Minibinder variants against a Spartinivicinus antitermination protein

The surface that the binder covered on the Spartinivicinus antitermination protein was mostly helical, with a hydrophobic patch bordered by charged side chains and a connecting loop. Every structure and binding outcome here was computed, and none was measured.

Target sequence: MVNANVMALLAHGSINYEGVPGGTPQLTAEDVAGALGMGNLPREAYLLGLLKYAGDKTVLHELDRLVQEYVIRVGVREGWREPWPKEKKKSLFFFLQFSRQMINEVLNENICKTCNGTGIYQHKSVTRKCNCNNGKKELNKSGLAKNCCIAYKNWHNTWHSRYLECLKQLHKWDQEINYQLLRYLFSKSS

Starting minibinder, 94 residues: MSQVEKLKKEIKELFEKTKNNENAQRVRELYKEYLKTGDINVFYELLIAVARYYSELSYLMYADDVTLTQEEEEELFGYIIDFILKLMEEVEKE

Here is the predicted structure of the unmutated complex.
């Protein structure tokens, strides 16, 4: 069964089908996992790739931990303080949710529900272009603050830029995954 | 019984089995030190320990034969967090 995120990658034109006879090949989860294993991806990228493109949910608990550790390394480097020094437990679980939100954002890419991430939908048996951004719906600052259980003013003034800094690294891992899939799914180098 | 209720039962049993293991004790020790010192470096060590114990408690949610909605995943996240909070509350009472 073809994963929707693989189809979104193909629809973006990131993968060149030029020279593939017979049209788009049928891709399985095993094909994707094999391609991811052919290279030297960092472990975070490898697990994210298995989750996002091969649909392997069993890696998520380890990926959660690795992303939290990355966020901690950034916080140490940048001298971040806990958001509520007098509410120590609240601050701890803020960071867990902060990290989980980043994974959810990269994994889902805020998929538009009208087209389910495809950019097209059926209306009375007619295929129509969706008005979304190629199947994506951006999550706004207010939604992010609510998901992380922090007041909007604190999120806006302090944590949103920190979130974006960390999220940039997850996007870099996703780009490495995309390059790996392109190279090994369509190059047939084994 | 729903899949969520079965998972809650299994996670509760896992917590009872593990609540005195190395991961859980590390959370207790670091939280006690954090309460005493307020040291940001202890806070970061505690975050790592909590993430590790959370990972140990949550893996059952992601087994091959488990299918959860986003709402169900969020419910179980809160449920597991409540167990970790219980460890910290016990430390506060000492």
């Amino acid at each position: 069964m073809v994963n929707a995120n693989v189809m979104a990658l193909l629809a973006h034109g990131s993968i060149n089908y030029e020279g593939v006879p017979g049209g788009t090949p049928q891709l399985t989860a095993e094909d994707v996992a094999g391609a991811l294993g052919m290279g030297n991806l960092p472990r975070e990228a490898y697990l994210l790739g298995l989750l996002k493109y091969a649909g392997d949910k069993t890696v998520l608990h380890e990926l959660d931990r690795l992303v939290q550790e990355y966020v901690i390394r950034v916080g140490v480097r940048e001298g971040w303080r806990e958001p509520w020094p007098k509410e120590k437990k609240k601050s701890l679980f803020f960071f867990l949710q902060f990290s989980r939100q980043m994974i959810n954002e990269v994994l889902n890419e805020n998929i538009c529900k009208t087209c389910n991430g495809t950019g097209i939908y059926q209306h009375k048996s007619v295929t129509r272009k969706c008005n979304c951004n190629n199947g994506k719906k951006e999550l706004n600052k207010s939604g992010l603050a609510k998901n992380c259980c922090i007041a909007y003013k604190n999120w806006h003034n302090t944590w949103h830029s920190r979130y974006l800094e960390c999220l940039k690294q997850l996007h870099k891992w996703d780009q490495e995954i995309n390059y790996q899939l392109l190279r090994y799914l369509f190059s047939k180098s084994s | 019984m729903s899949q969520v209720e079965k998972l809650k039962k299994e996670i509760k049993e896992l917590f009872e089995k593990t609540k005195n293991n190395e991961n859980a004790q590390r959370v207790r020790e670091l939280y006690k030190e954090y309460l005493k010192t307020g040291d940001i470096n202890v806070f970061y060590e505690l975050l790592i320990a909590v993430a590790r114990y959370y990972s140990e408690l949550s893996y059952l949610m992601y087994a091959d034969d488990v299918t959860l909605t986003q709402e169900e995943e969020e419910e179980l996240f809160g449920y597991i967090i409540d167990f970790i909070l219980k460890l910290m509350e016990e430390v506060e009472k000492e």

Binder helix 3 supplied most of the starting interface, laying F43, L47 and V50 across the patch formed by target I72, L92, F95 and L96. Helices 2 and 4 flanked it, both reaching target K89. All mutations were in the binder, each made on the working design, meaning the best so far.

F43I, within the binding region, was predicted to strongly disfavor binding. The phenylalanine on helix 3 had rested against target E82, S91, L92 and F95, whereas isoleucine only grazed E82. The smaller, branched side chain probably gave up the ring's packing while offering no polar interaction in return.

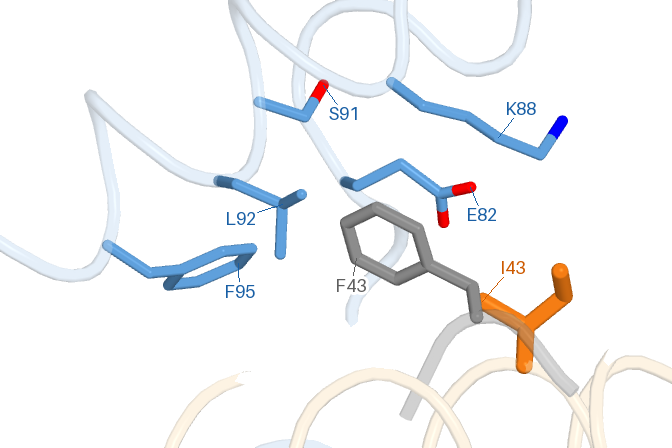
F43I with target E82, K88, S91, L92 and F95, showing the old side chain in gray, the new one in orange and target residues in blue. Each close-up shows one of several predicted models, with close polar atoms joined by dashes; the text follows the consensus of the predictions, so the two can differ.

In terms of predicted binding, Y59K+Q70E was an improvement over the starting design. Lysine on helix 3 lay against target H61 as tyrosine had, while position 70 on helix 4, previously without a stable partner, formed a salt bridge with target K113. Binder E89 lost its bridge to target K89. Neither mutation could be credited alone, and both entered the working design.

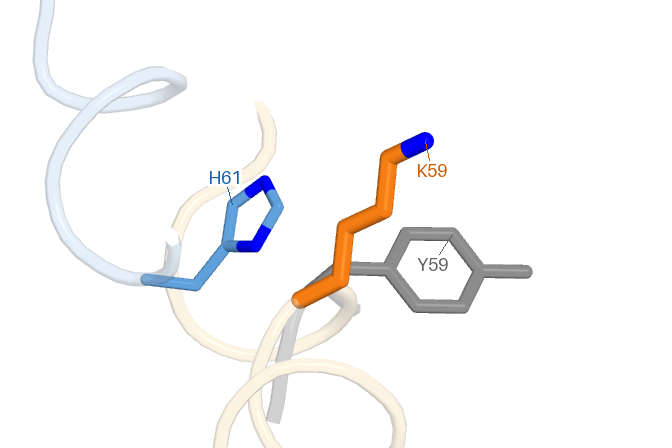
Y59K beside target H61.

I48F+A51W was evaluated next, and this binder was predicted to bind much more weakly than the working design. On helix 3, position 48 added target E69 to its contact with I72, and tryptophan hydrogen-bonded to target Q68, the alanine's neighbor, and reached L96. However, binder Y44 lost its hydrogen bond to the target G75 backbone, and binder R52 left target R65. Together, the large rings may have crowded a closely fitting helix face.

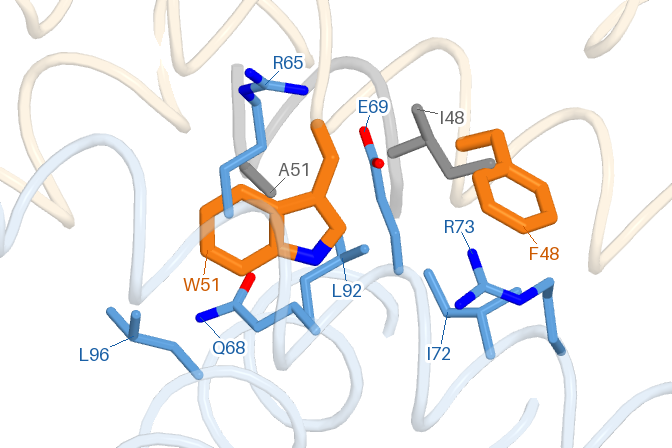
I48F+A51W among target R65, Q68, E69, I72 and L96.

With E74N in place, the binder outperformed the working design in the predictions. Glutamate on helix 4 had only brushed target Q97, but asparagine hydrogen-bonded to target R100, and binder L47 gained contact with target Q68. The shorter, neutral amide may have suited the local geometry better, even beside an arginine. E74N was carried forward.

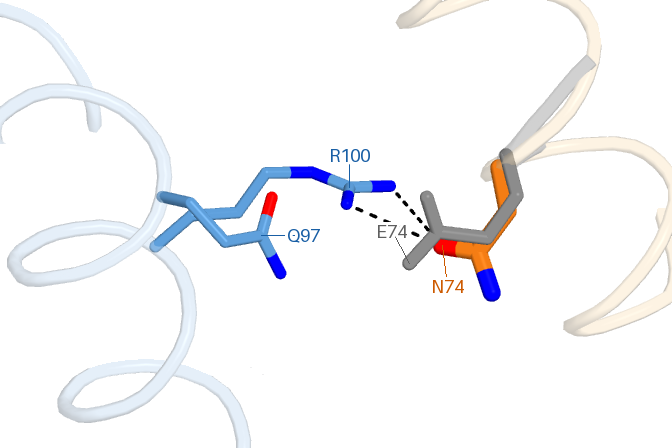
E74N with target Q97 and R100.

If tested, K59P would be expected to come out far behind the working design. Proline touched target H61 just as lysine had, so the contacts did not explain the drop. Proline lacks the backbone amide hydrogen that a helix uses, and it plausibly strained helix 3.

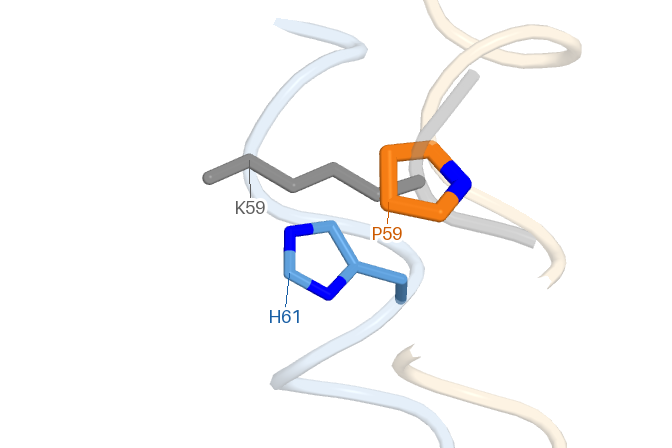
K59P next to target H61.

M88Q, in the binding region of helix 4, strongly disfavored modelled binding. Methionine had nestled against target K89 and L92, and glutamine hardly reached either. A polar amide was probably a poor partner for leucine and the hydrocarbon stem of lysine. A new hydrogen bond from binder Y62 to target R100 did not make up for it.

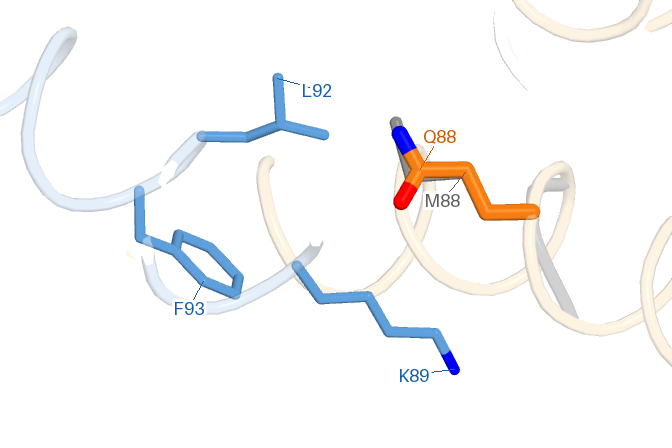
M88Q facing target K89, L92 and F93.

For computed binding, L47W was a step backward from the working design. Leucine on helix 3 had sat among target Q68, I72, L92, F95 and L96. Tryptophan hydrogen-bonded to Q68 and reached target V71, but gave up L92 and L96, which suggested that the broad indole fitted this hydrophobic center less well.

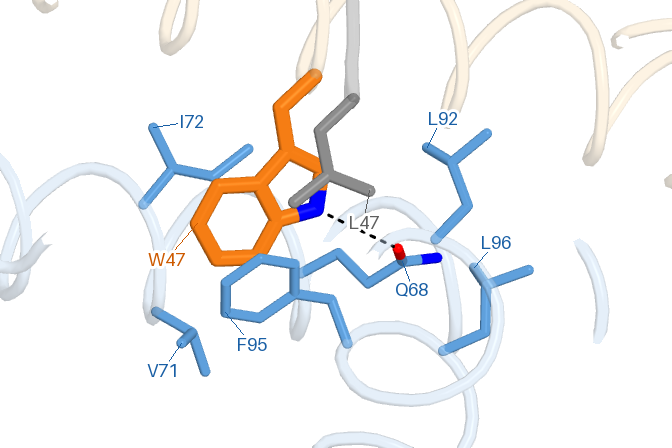
L47W among target Q68, V71, I72, L92, F95 and L96.

Evaluation of E70G gave a binder predicted to bind about as strongly as the working design. The glutamate on helix 4 no longer held its bridge to target K113 in that design, and glycine made no lasting contact either. The bridge therefore seemed dispensable, though E70 was retained.

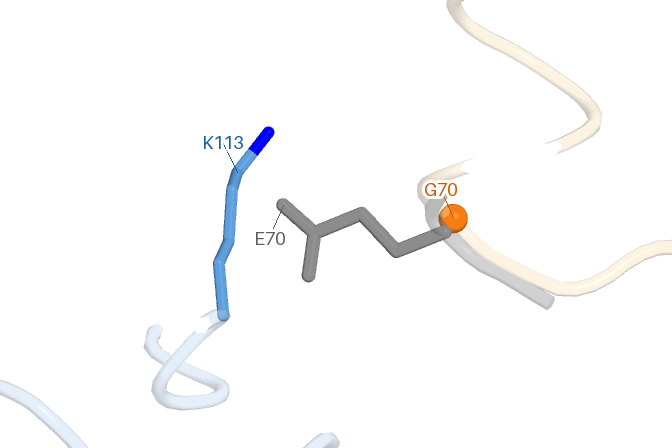
E70G with target K113.

Carrying I40H, the binder roughly matched the working design in predicted binding. Histidine, early in helix 3, kept the isoleucine's contact with target R81 and added hydrogen bonds to R81 and E82, while binder Y44 eased away from target G75. Bonds to this charged loop may have done little more than replace bonds to water.

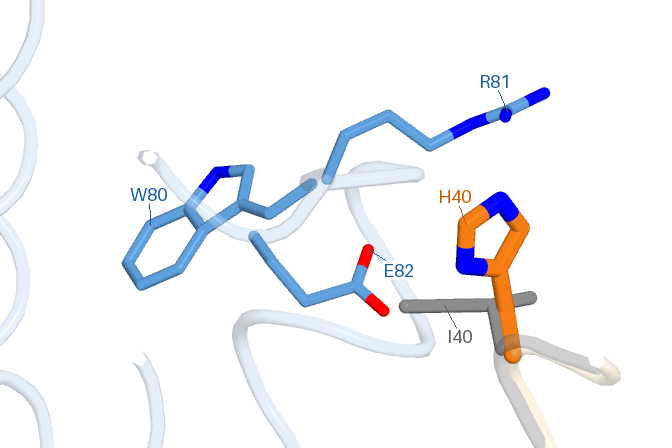
I40H beside target W80, R81 and E82.

In a test, F43L would be expected to fall far behind the working design. Leucine kept contact with target E82 but lost S91, L92 and F95, and binder F77 parted from target R100. As with isoleucine, a smaller hydrophobic side chain apparently could not stand in for the ring in this setting.

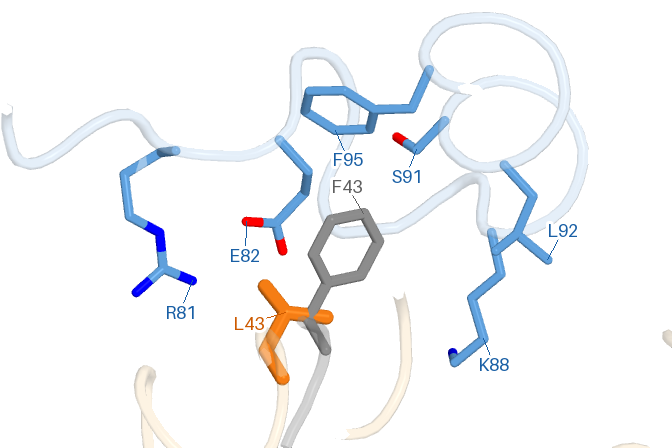
F43L with target E82, K88, S91, L92 and F95.

I40V had an essentially neutral influence on predicted binding. Valine leaned on target R81 as isoleucine had, so the extra carbon seemed to matter little beside this loop. The working design kept I40.

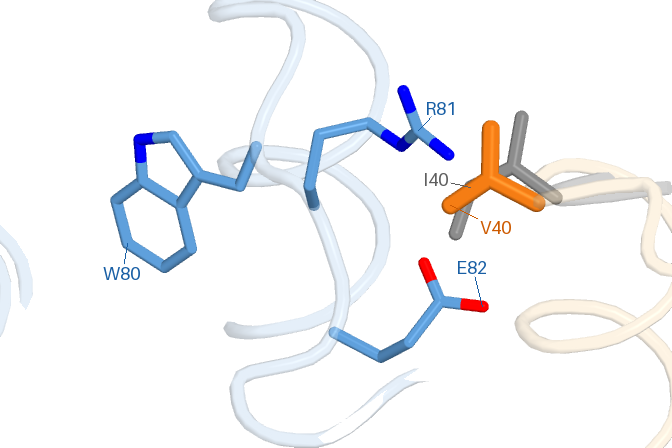
I40V near target W80, R81 and E82.

In terms of modelled binding, L46G was an improvement over the working design. Leucine on helix 3 had pressed against target L92, which glycine scarcely met. Binder Y31 and Y34 on helix 2 now reached L92 instead, although binder F43 lost target F95 and binder Y44 lost target I72. Removing the side chain may have let helix 2 settle closer, outweighing glycine's usual cost in a helix. L46G was carried forward.

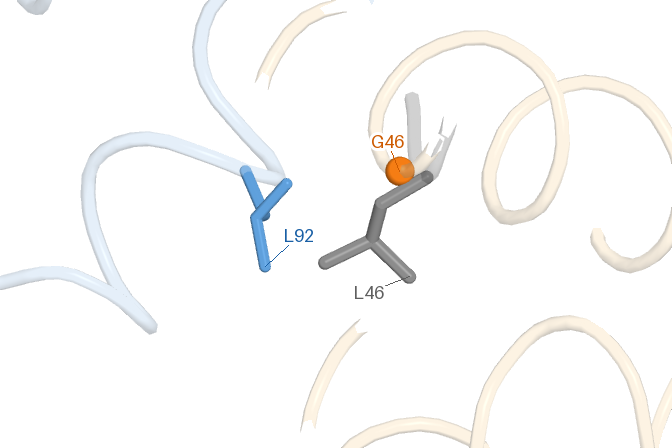
L46G opposite target L92.

Y44E was evaluated and was predicted to bind about as strongly as the working design. Tyrosine on helix 3 had hydrogen-bonded to the target backbone at G75 and W80, whereas glutamate kept only a contact with V76. The binder shifted on the target, bringing its I48 to target E69 and its N74 to target F93, which perhaps offset the loss. Y44 stayed.

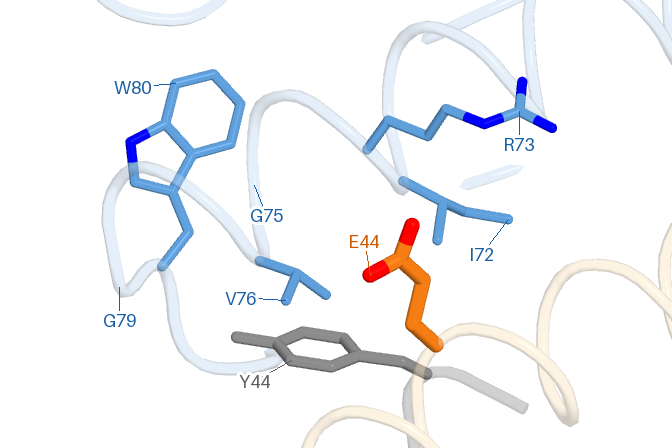
Y44E with target I72, G75, V76, G79 and W80.

With G38Q in place, the binder underperformed the working design by a wide predicted margin. Glycine, in the loop between helices 2 and 3, had skimmed target E82 and K88, and glutamine found no regular partner. Binder Y31 slipped from target K89 and L92 to K88. Glycine can adopt backbone angles that other residues resist, so the loop may have needed it to position helix 2.

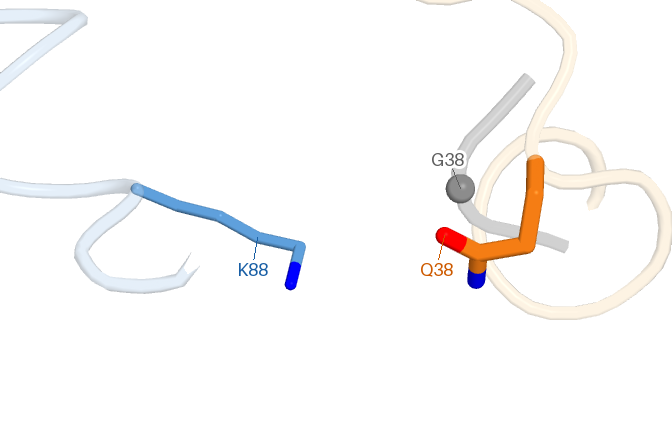
G38Q near target K88.

If tested, F43N would be expected to come out about level with the working design. Asparagine traded the ring's packing against target E82, S91 and L92 for hydrogen bonds to target E82 and K88. These bonds, unavailable to isoleucine or leucine, may have compensated. This design also carried G46, however, so the comparison with those variants was indirect. F43 was kept.

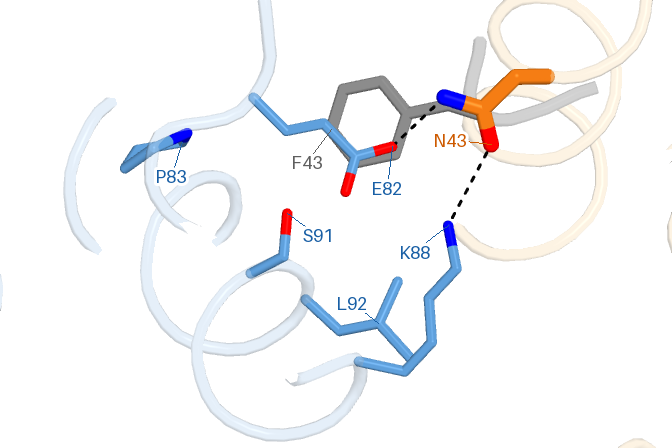
F43N among target E82, P83, K88, S91 and L92.

I48R, on the binding face of helix 3, was roughly neutral for computed binding. Arginine preserved the isoleucine's contact with target I72 and formed a salt bridge with target E69. Binder R52 lost its own bridge to E69, so the new pairing probably just replaced the old.

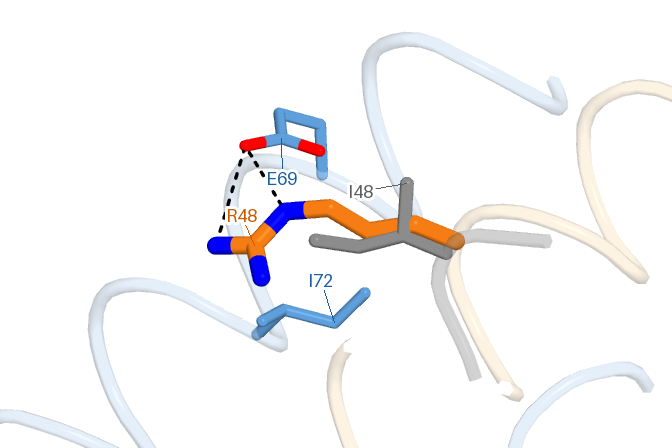
I48R with target E69 and I72.

For predicted binding, I48L was neither a clear gain nor a loss relative to the working design. Leucine stayed against target I72 and also touched E69. With similar size and hydrophobicity, it appeared to do the same job as isoleucine, which was retained.

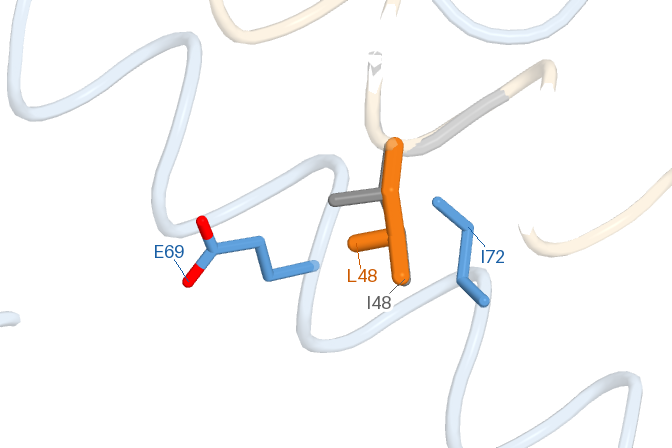
I48L beside target E69 and I72.

The best design overall carried L46G+Y59K+Q70E+E74N. It ranked far above the start in predicted binding, and its interface was modelled with confidence.

Final sequence: MSQVEKLKKEIKELFEKTKNNENAQRVRELYKEYLKTGDINVFYEGLIAVARYYSELSKLMYADDVTLTEEEENELFGYIIDFILKLMEEVEKE

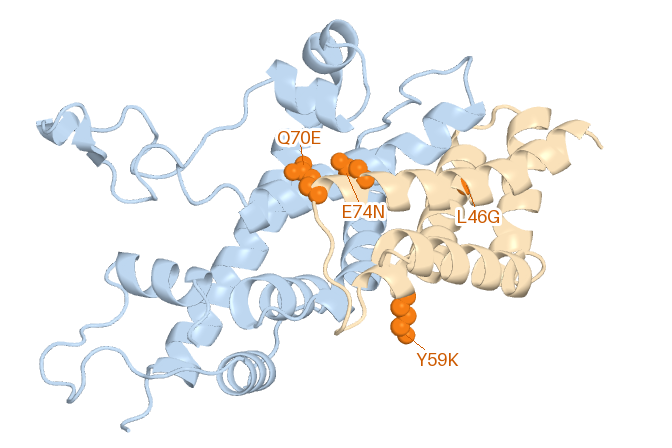
The whole final complex, with the target in pale blue, the binder in pale orange and side chains that differ from the start as orange spheres.

Against this target, the predictions favored well-fitted hydrophobic side chains at the center: binder L47 against target I72, L92 and F95, and binder M88 against target K89, L92 and F93. Binder position 43 did well with phenylalanine, or with a hydrogen-bonding asparagine alongside G46. Glycine was favored at binder positions 38 and 46, probably helping the helix 2 tyrosines reach target L92, and asparagine at 74 suited target R100. Binder K59 and E70 helped as a pair, although E70 was replaceable.

Binder positions 40, 44 and 48 tolerated the single mutations tried, and extra polar bonds there brought no predicted gain. The predictions argued against isoleucine or leucine at binder position 43, glutamine at 38 or 88, tryptophan at 47, large rings at 48 and 51 together, and proline at 59 in the main binding helix.